This text follows an antibody against a ParE-like toxin domain-containing protein, through a series of candidates that each alter one or two residues of the running best design, here called the baseline. The structures and the binding outcomes alike are computed predictions; nothing here has been measured in a laboratory.

Target, whose sequence may be one domain of the protein: MESRTTHSFRSAFAALPQEIQIRAQRAYHLFREDPGHPSLRFKKVAGLEKLYSVRIGLGYRALGVLEGSTIIWFWIGSHADYDRLI

Starting design, heavy chain (VH) then light chain (VL): VH: EVQLVESGGGLVQPGGSLRLSCAASGFDFSDSNFNWVRQAPGKGLEWVSYINSGGTSTYYADSVKGRFTISRDNAKNSLYLQMNSLRAEDTAVYYCARMGGLVIRLFSKKVRDYWGQGTLVTVSS VL: DIVMTQSPLSLPVTPGEPASISCRSSQSLLDFLGENELDWYLQKPGQSPQLLIYLESRRASGVPDRFSGSGSGTDFTLKISRVEAEDVGVYYCMQGLRNYTFGQGTRLEIK

Residues are numbered sequentially along each chain as shown. The starting design, which is the first baseline, sits mostly through its heavy chain. The long third loop, CDR-H3, lies along the end of the target, where the backbones of heavy G101, L102 and V103 hydrogen-bond with the backbones of the target's I86 and L85. Further along the loop, heavy I104 rests against the target's L48 and I86, and heavy F107 reaches a greasy patch made by the target's L48, L51, V65 and F74, while its backbone pairs with that of E49. Heavy K109 lies against E49 itself. From the other heavy loops, the side chain of N33 hydrogen-bonds to the backbone of the target's D83 and I86, and N52 touches D83. The light chain adds a smaller contact through CDR-L1, with F32 on the target's W75 and L33 on F74.

Q: Does the heavy S57→T/heavy I104→R variant represent an improvement in binding to the target?

A: Yes, a predicted improvement, and this candidate becomes the baseline. Heavy S57, in CDR-H2, has no steady partner, and T57 only grazes the target's A80. In CDR-H3, I104 sits on the target's L48 and I86. R104 keeps the contact with I86, and its side chain adds a hydrogen bond to that residue's backbone, while its own backbone pairs with L85. Next to it, heavy V103 now also reaches L51, L63 and F74, though F107 loses L48. Arginine's length and polar end may suit this edge, but the two substitutions are not tested apart.

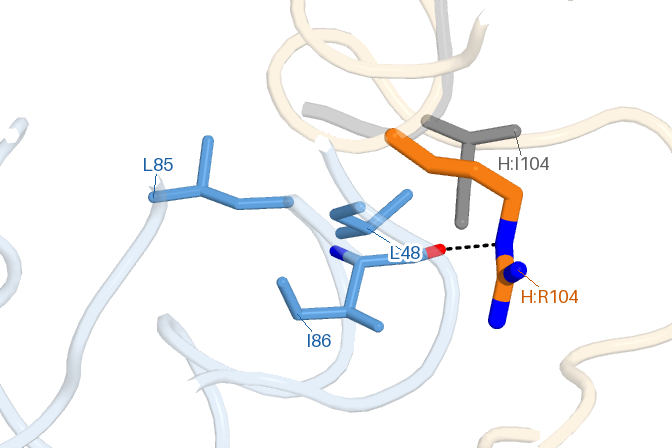
Close-up of heavy I104→R, with the old side chain in gray, the new one in orange, and the target's L48, L85 and I86 in blue. Here and below, any dashes link polar atoms that lie close in one sampled model; the text counts only contacts that most of the models share.

Q: Up, down, or flat: predicted binding after heavy V103→M?

A: Up, so M103 joins the baseline. This CDR-H3 residue points into a hydrophobic pocket formed by the target's L51, L63, F74, L85 and I86. Valine and methionine touch the same five residues, and both keep the backbone hydrogen bond with L85. The contact list therefore doesn't explain the gain by itself. A fair inference is that the longer methionine fills the pocket more fully. Elsewhere, heavy Y59 gains a contact with the target's R84, while R104 loses its backbone hydrogen bond with L85.

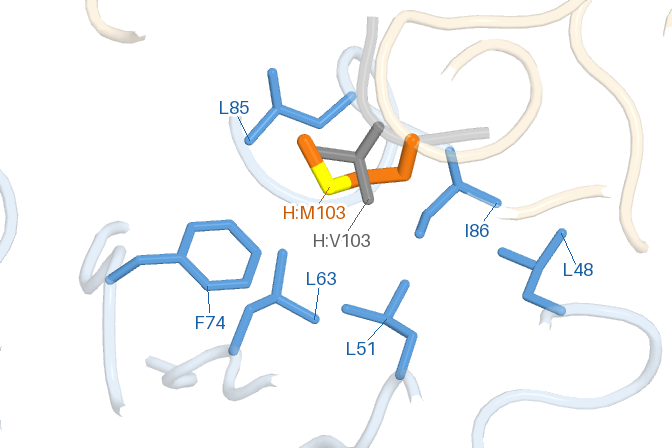
Close-up of heavy V103→M beside the target's L48, L51, L63, F74, L85 and I86.

Q: Identify the impact of heavy F107→L on the predicted binding strength of this binder.

A: Binding strength is predicted to decrease, by a large margin, and the baseline stays as it was. F107, late in CDR-H3, lays its ring on the target's L51, V65 and F74, and its backbone hydrogen-bonds with E49. L107 still meets L51 and picks up L48, but its contacts with V65 and F74 are gone, and so is the backbone bond. Heavy M103 also loses L63, and heavy K109 loses E49. Leucine is just as greasy but smaller and not aromatic, which probably leaves the patch poorly covered.

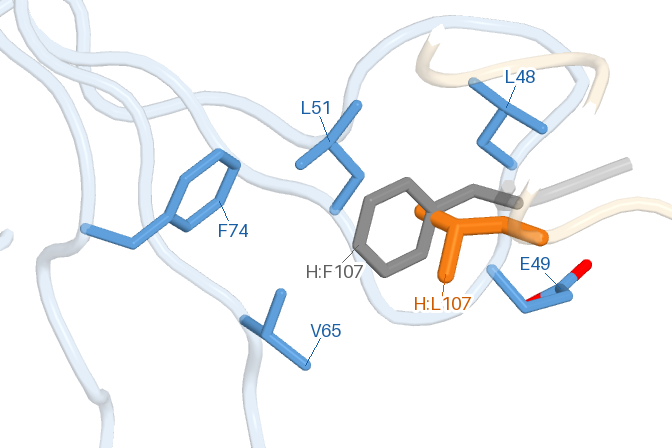
Close-up of heavy F107→L beside the target's L48, E49, L51, V65 and F74.

Q: Estimate whether heavy K109→Y/light F32→N improves, impairs, or maintains binding.

A: Likely impairs, and severely, so neither substitution is kept. In the baseline, heavy K109 in CDR-H3 lies against the target's E49, and light F32 in CDR-L1 covers W75 and L85. Neither replacement settles into a position the model is sure of, so there are no new contacts to read. Both changes look unfavorable on paper: tyrosine gives up a positive charge beside an acid, and asparagine puts a polar group where an aromatic ring met hydrophobic residues. This candidate can't say how much each one costs.

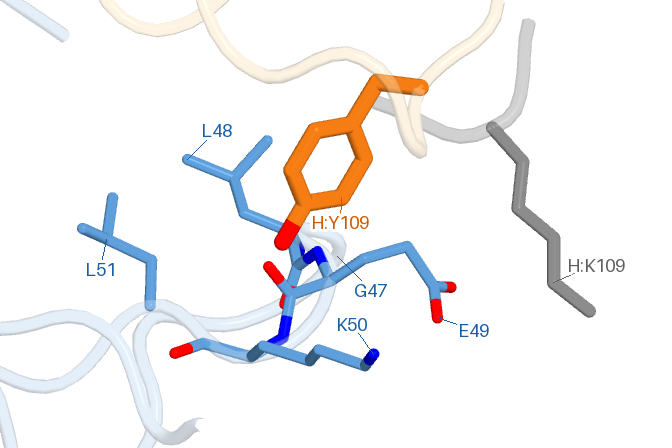
Close-up of heavy K109→Y, the variant laid onto the earlier design's pose, with the target's G47, L48, E49, K50 and L51.

Q: Were the binder to carry heavy Y50→W/light F32→W, how would it fare against the target relative to the baseline?

A: Likely on par with it, so the baseline doesn't change. Heavy Y50, in CDR-H2, only brushes the target's D83 and R84, whereas W50 rests firmly on R84. Light W32 keeps the contacts that F32 makes with W75 and L85 and adds S8 and F74. The extra contacts bring no predicted gain, and nothing in the contacts themselves shows why. Both sites seem to accept a larger aromatic side chain, although a small gain at one could be hiding a small loss at the other.

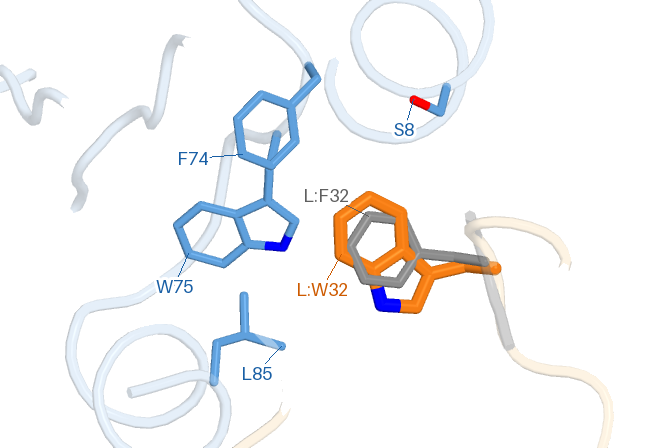
Close-up of light F32→W beside the target's S8, F74, W75 and L85.

Q: Sort heavy F107→I into one of three bins: stronger binder, weaker binder, or no change.

A: Weaker binder, by a large predicted margin; F107 stays in the baseline. The phenylalanine covers the target's L51, V65 and F74 and pairs backbone to backbone with E49. With isoleucine, the model can't place the residue confidently, so no contact can be credited to it. Isoleucine is hydrophobic, but it lacks the flat ring, and the likely reading is that grease alone doesn't replace an aromatic here.

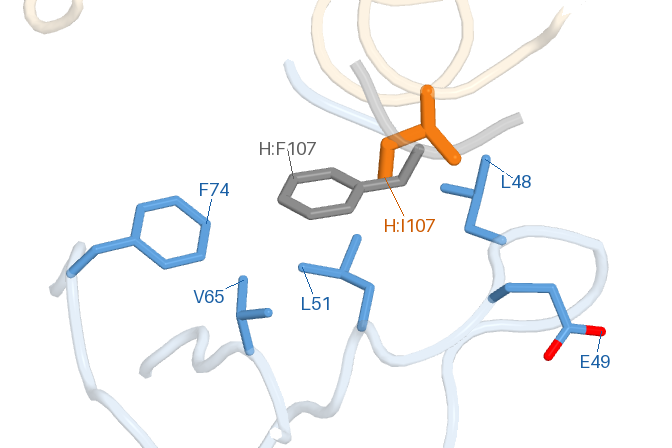
Close-up of heavy F107→I beside the target's L48, E49, L51, V65 and F74.

Q: Does the heavy T57→D/light F32→V variant represent an improvement in binding to the target?

A: No, a large predicted regression, and the baseline holds. At heavy position 57, threonine and aspartate both do no more than graze the target's A80. The visible change is in the light chain, where F32 covers W75 and L85 but V32 only skims S8. Valine is probably too small to span that gap. Still, the aspartate brings a new negative charge, and its share of the loss isn't separated out.

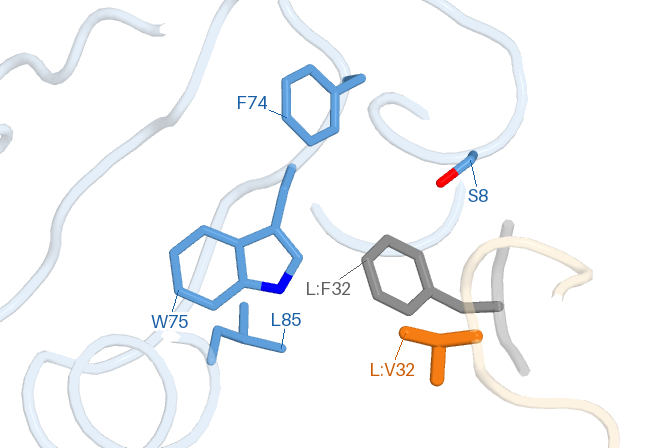
Close-up of light F32→V beside the target's S8, F74, W75 and L85.

Q: Up, down, or flat: predicted binding after light F32→Y?

A: Down, and steeply, so the phenylalanine stays. This is a single substitution, so the predicted loss belongs to it alone. Y32 remains on the target's W75 and even gains a hydrogen bond to it, but the contact with L85 disappears. Tyrosine is phenylalanine plus a hydroxyl group, and that polar group may sit badly in a largely hydrophobic spot. The contacts alone hardly account for so large a drop.

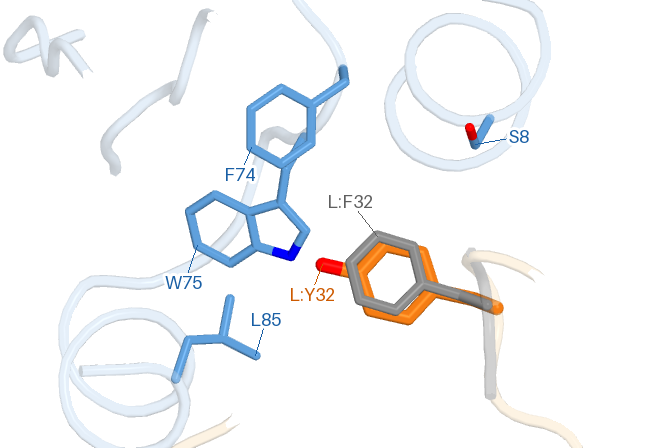
Close-up of light F32→Y beside the target's S8, F74, W75 and L85.

Q: Identify the impact of heavy Y59→F/light F32→L on the predicted binding strength of this binder.

A: Binding strength is predicted to decrease greatly, and the baseline is kept. In CDR-H2, F59 holds on to the contact that Y59 makes with the target's R84, and neighboring heavy Y50 now rests on R84 too. In the light chain, L32 loses both W75 and L85 and merely skims S8. The smaller, non-aromatic side chain looks like the likelier source of trouble, but losing the hydroxyl of Y59 could also matter, and the pair isn't split.

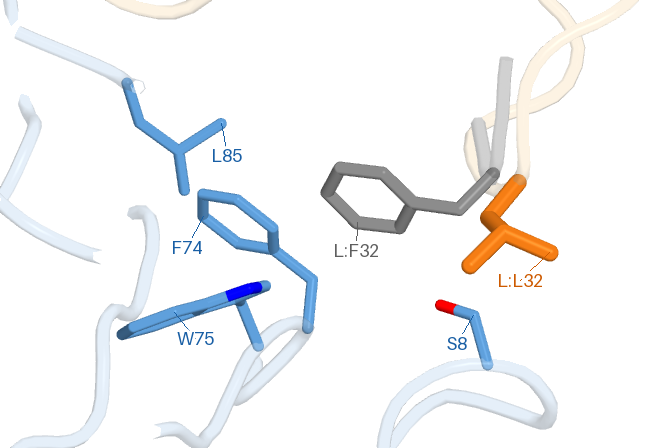
Close-up of light F32→L beside the target's S8, F74, W75 and L85.

Q: Estimate whether heavy Y50→R/heavy S108→D improves, impairs, or maintains binding.

A: Likely impairs, so the baseline stands. The contacts would suggest otherwise. R50 hydrogen-bonds to the backbone of the target's D83 and R84 and lies on R84, where Y50 only brushed both. D108, in CDR-H3, moves from grazing G47 and L48 to resting on L48. Charge offers a possible reason: R50 places a positive group beside the positive R84, and D108 places a negative one against a hydrophobic leucine. Which of the two matters more is unknown.

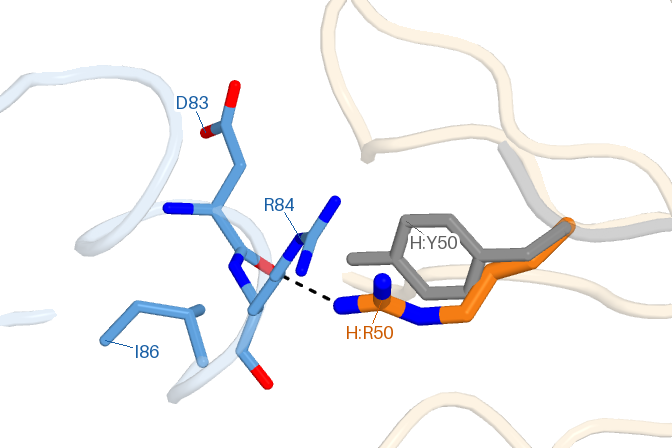
Close-up of heavy Y50→R, with the old binder laid onto the new pose, beside the target's D83, R84 and I86.

Q: Were the binder to carry heavy G54→S/heavy R104→N, how would it fare against the target relative to the baseline?

A: Likely on par with it, and the baseline is unchanged. In CDR-H2, G54 merely grazes the target's D83, while S54 hydrogen-bonds to it. In CDR-H3, R104 rests on L48 and I86, while the shorter N104 only grazes L48, L85 and I86. A gain at one site may be offsetting a loss at the other, but that remains a guess while the two travel together.

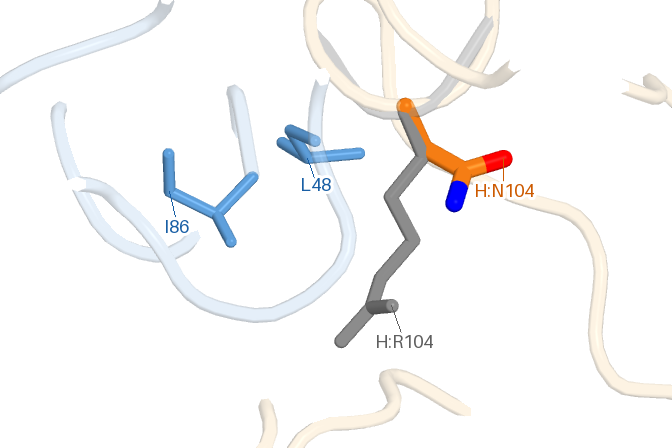
Close-up of heavy R104→N beside the target's L48 and I86.

Q: Sort heavy N33→H/heavy G101→K into one of three bins: stronger binder, weaker binder, or no change.

A: Weaker binder, by prediction, and the baseline remains. The side chain of N33, in CDR-H1, hydrogen-bonds to the backbone of the target's D83 and I86; H33 just grazes I86. In CDR-H3, G101 pairs backbone to backbone with I86, and K101 swaps that bond for side-chain packing on I86. Heavy L102 loses its backbone bond with L85, R104 loses I86, and Y59 loses R84. Two bulkier side chains probably disturb this close-fitting end of the interface, but their effects can't be told apart.

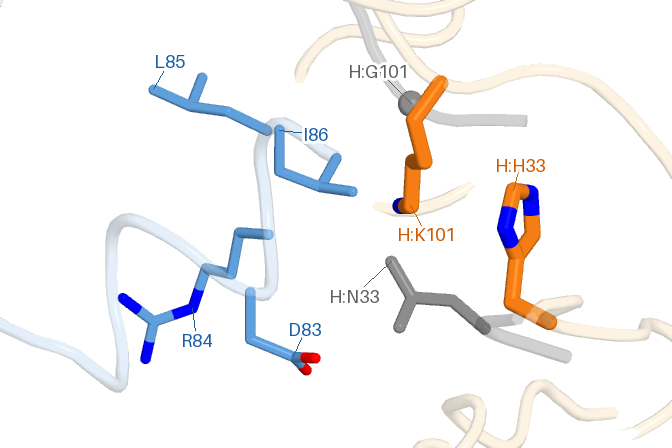
Close-up of heavy G101→K and heavy N33→H beside the target's D83, R84, L85 and I86.

Q: Does the heavy F107→V variant represent an improvement in binding to the target?

A: No, a large predicted regression, and F107 stays. The ring's contacts with the target's L51, V65 and F74, and the backbone bond with E49, have no dependable replacement, because the model doesn't place V107 with confidence. Valine is smaller still than leucine or isoleucine, and it is likely to leave much of the greasy patch uncovered.

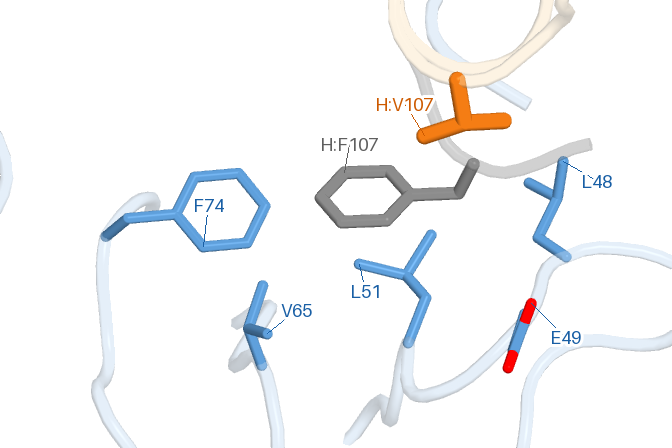
Close-up of heavy F107→V beside the target's L48, E49, L51, V65 and F74.

Q: Up, down, or flat: predicted binding after heavy F107→L/light N99→G?

A: Down, by a wide margin, with no change to the baseline. L107 again touches the target's L48 and L51 and gives up V65, F74 and the backbone bond with E49. Light N99, in CDR-L3, grazes the target's R84, and so does G99. Since F107→L alone is already predicted to cost a great deal, it is enough to explain a large loss; what N99→G adds or removes is not shown.

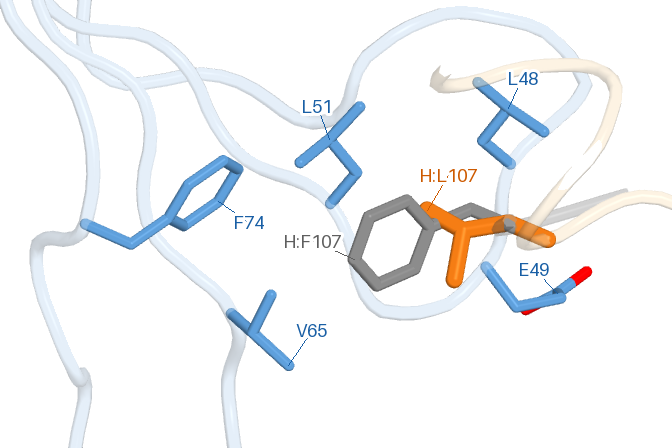
Close-up of heavy F107→L, from the candidate that also carries light N99→G, beside the target's L48, E49, L51, V65 and F74.

Q: Identify the impact of heavy K109→Y on the predicted binding strength of this binder.

A: Binding strength is predicted to decrease, again by a large margin, so K109 is retained. Here the substitution stands alone, which shows that it is harmful in the model without any help from the light chain. Y109 still lies against the target's E49, so the contact survives while the positive charge doesn't. Losing that attraction to an acid is the likely reason. Heavy R104 also loses I86, and F107 loses F74.

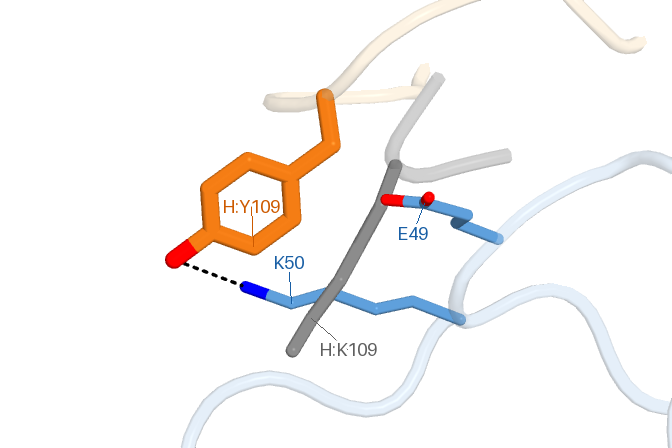
Close-up of heavy K109→Y, with the old binder laid onto the new pose, beside the target's E49 and K50.

Q: Estimate whether heavy N52→S/heavy G101→S improves, impairs, or maintains binding.

A: Likely improves, and both serines enter the baseline. In CDR-H2, N52 hydrogen-bonds to the target's D83 and rests on it; S52 keeps only the resting contact, while nearby heavy T56 gains a hydrogen bond to D83. In CDR-H3, G101's backbone bond with I86 gives way to hydrogen bonds from the S101 side chain to the backbone of L85 and I86, plus packing on I86. L102 loses its backbone bond with L85, and R104 loses I86. A small polar side chain at 101 plausibly helps, but the credit belongs to the pair.

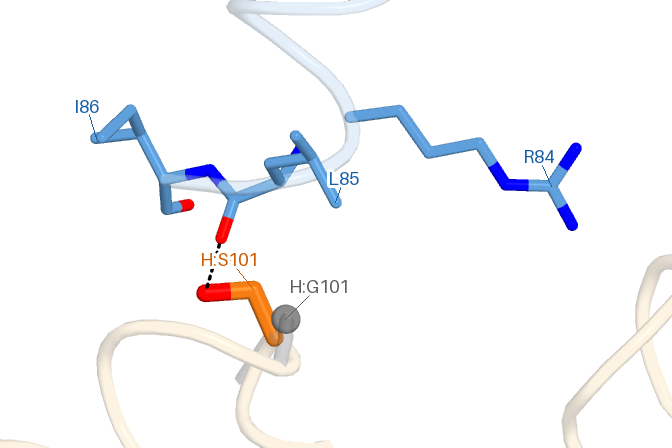
Close-up of heavy G101→S beside the target's R84, L85 and I86.

The best design overall is this last candidate, which carries heavy N52→S, S57→T, G101→S, V103→M and I104→R. It is predicted to bind far better than the starting design, and its modelled interface is confident. In it, heavy K109 forms a salt bridge with the target's E49.

Final design, heavy chain then light chain: VH: EVQLVESGGGLVQPGGSLRLSCAASGFDFSDSNFNWVRQAPGKGLEWVSYISSGGTTTYYADSVKGRFTISRDNAKNSLYLQMNSLRAEDTAVYYCARMGSLMRRLFSKKVRDYWGQGTLVTVSS VL: DIVMTQSPLSLPVTPGEPASISCRSSQSLLDFLGENELDWYLQKPGQSPQLLIYLESRRASGVPDRFSGSGSGTDFTLKISRVEAEDVGVYYCMQGLRNYTFGQGTRLEIK

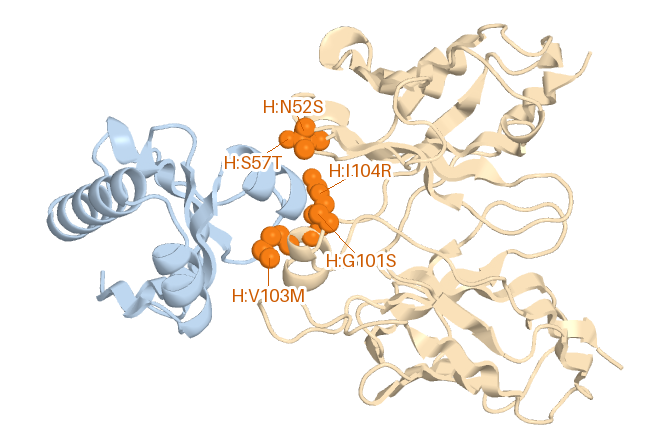
The whole final complex, with the target in pale blue, the binder in pale orange, and the side chains that differ from the start shown as orange spheres.

What does this target want from a binder? The predictions favor a heavy chain that does most of the work, with its clearest demand at position 107. The patch formed by the target's L51, V65 and F74 calls for phenylalanine, and leucine, isoleucine and valine are each predicted to be much worse. Position 103 favors a long hydrophobic side chain, with methionine predicted to beat valine in the pocket of L51, L63, F74, L85 and I86. Position 109 favors lysine facing the target's E49, and tyrosine is best avoided there.

In the light chain, position 32 favors phenylalanine against W75 and L85. Tyrosine alone is predicted to be much worse; tryptophan looks tolerable, though it was tried only alongside another substitution. Asparagine, valine and leucine all appear in candidates with large predicted losses, but always with a partner.

The remaining lessons are softer. Near the target's D83, L85 and I86, the predictions favor keeping heavy N33 and using a small residue at 101: serine appears in a better pair and lysine in a worse one. At 104, arginine arrives with a gain, yet asparagine, paired with G54→S, comes out level, so arginine may not be essential. At heavy 50, tyrosine or tryptophan seems safer than arginine beside the target's R84, again judging only from pairs. Across the series, added contacts or hydrogen bonds don't guarantee a better prediction; size, charge and polarity have to suit the spot as well.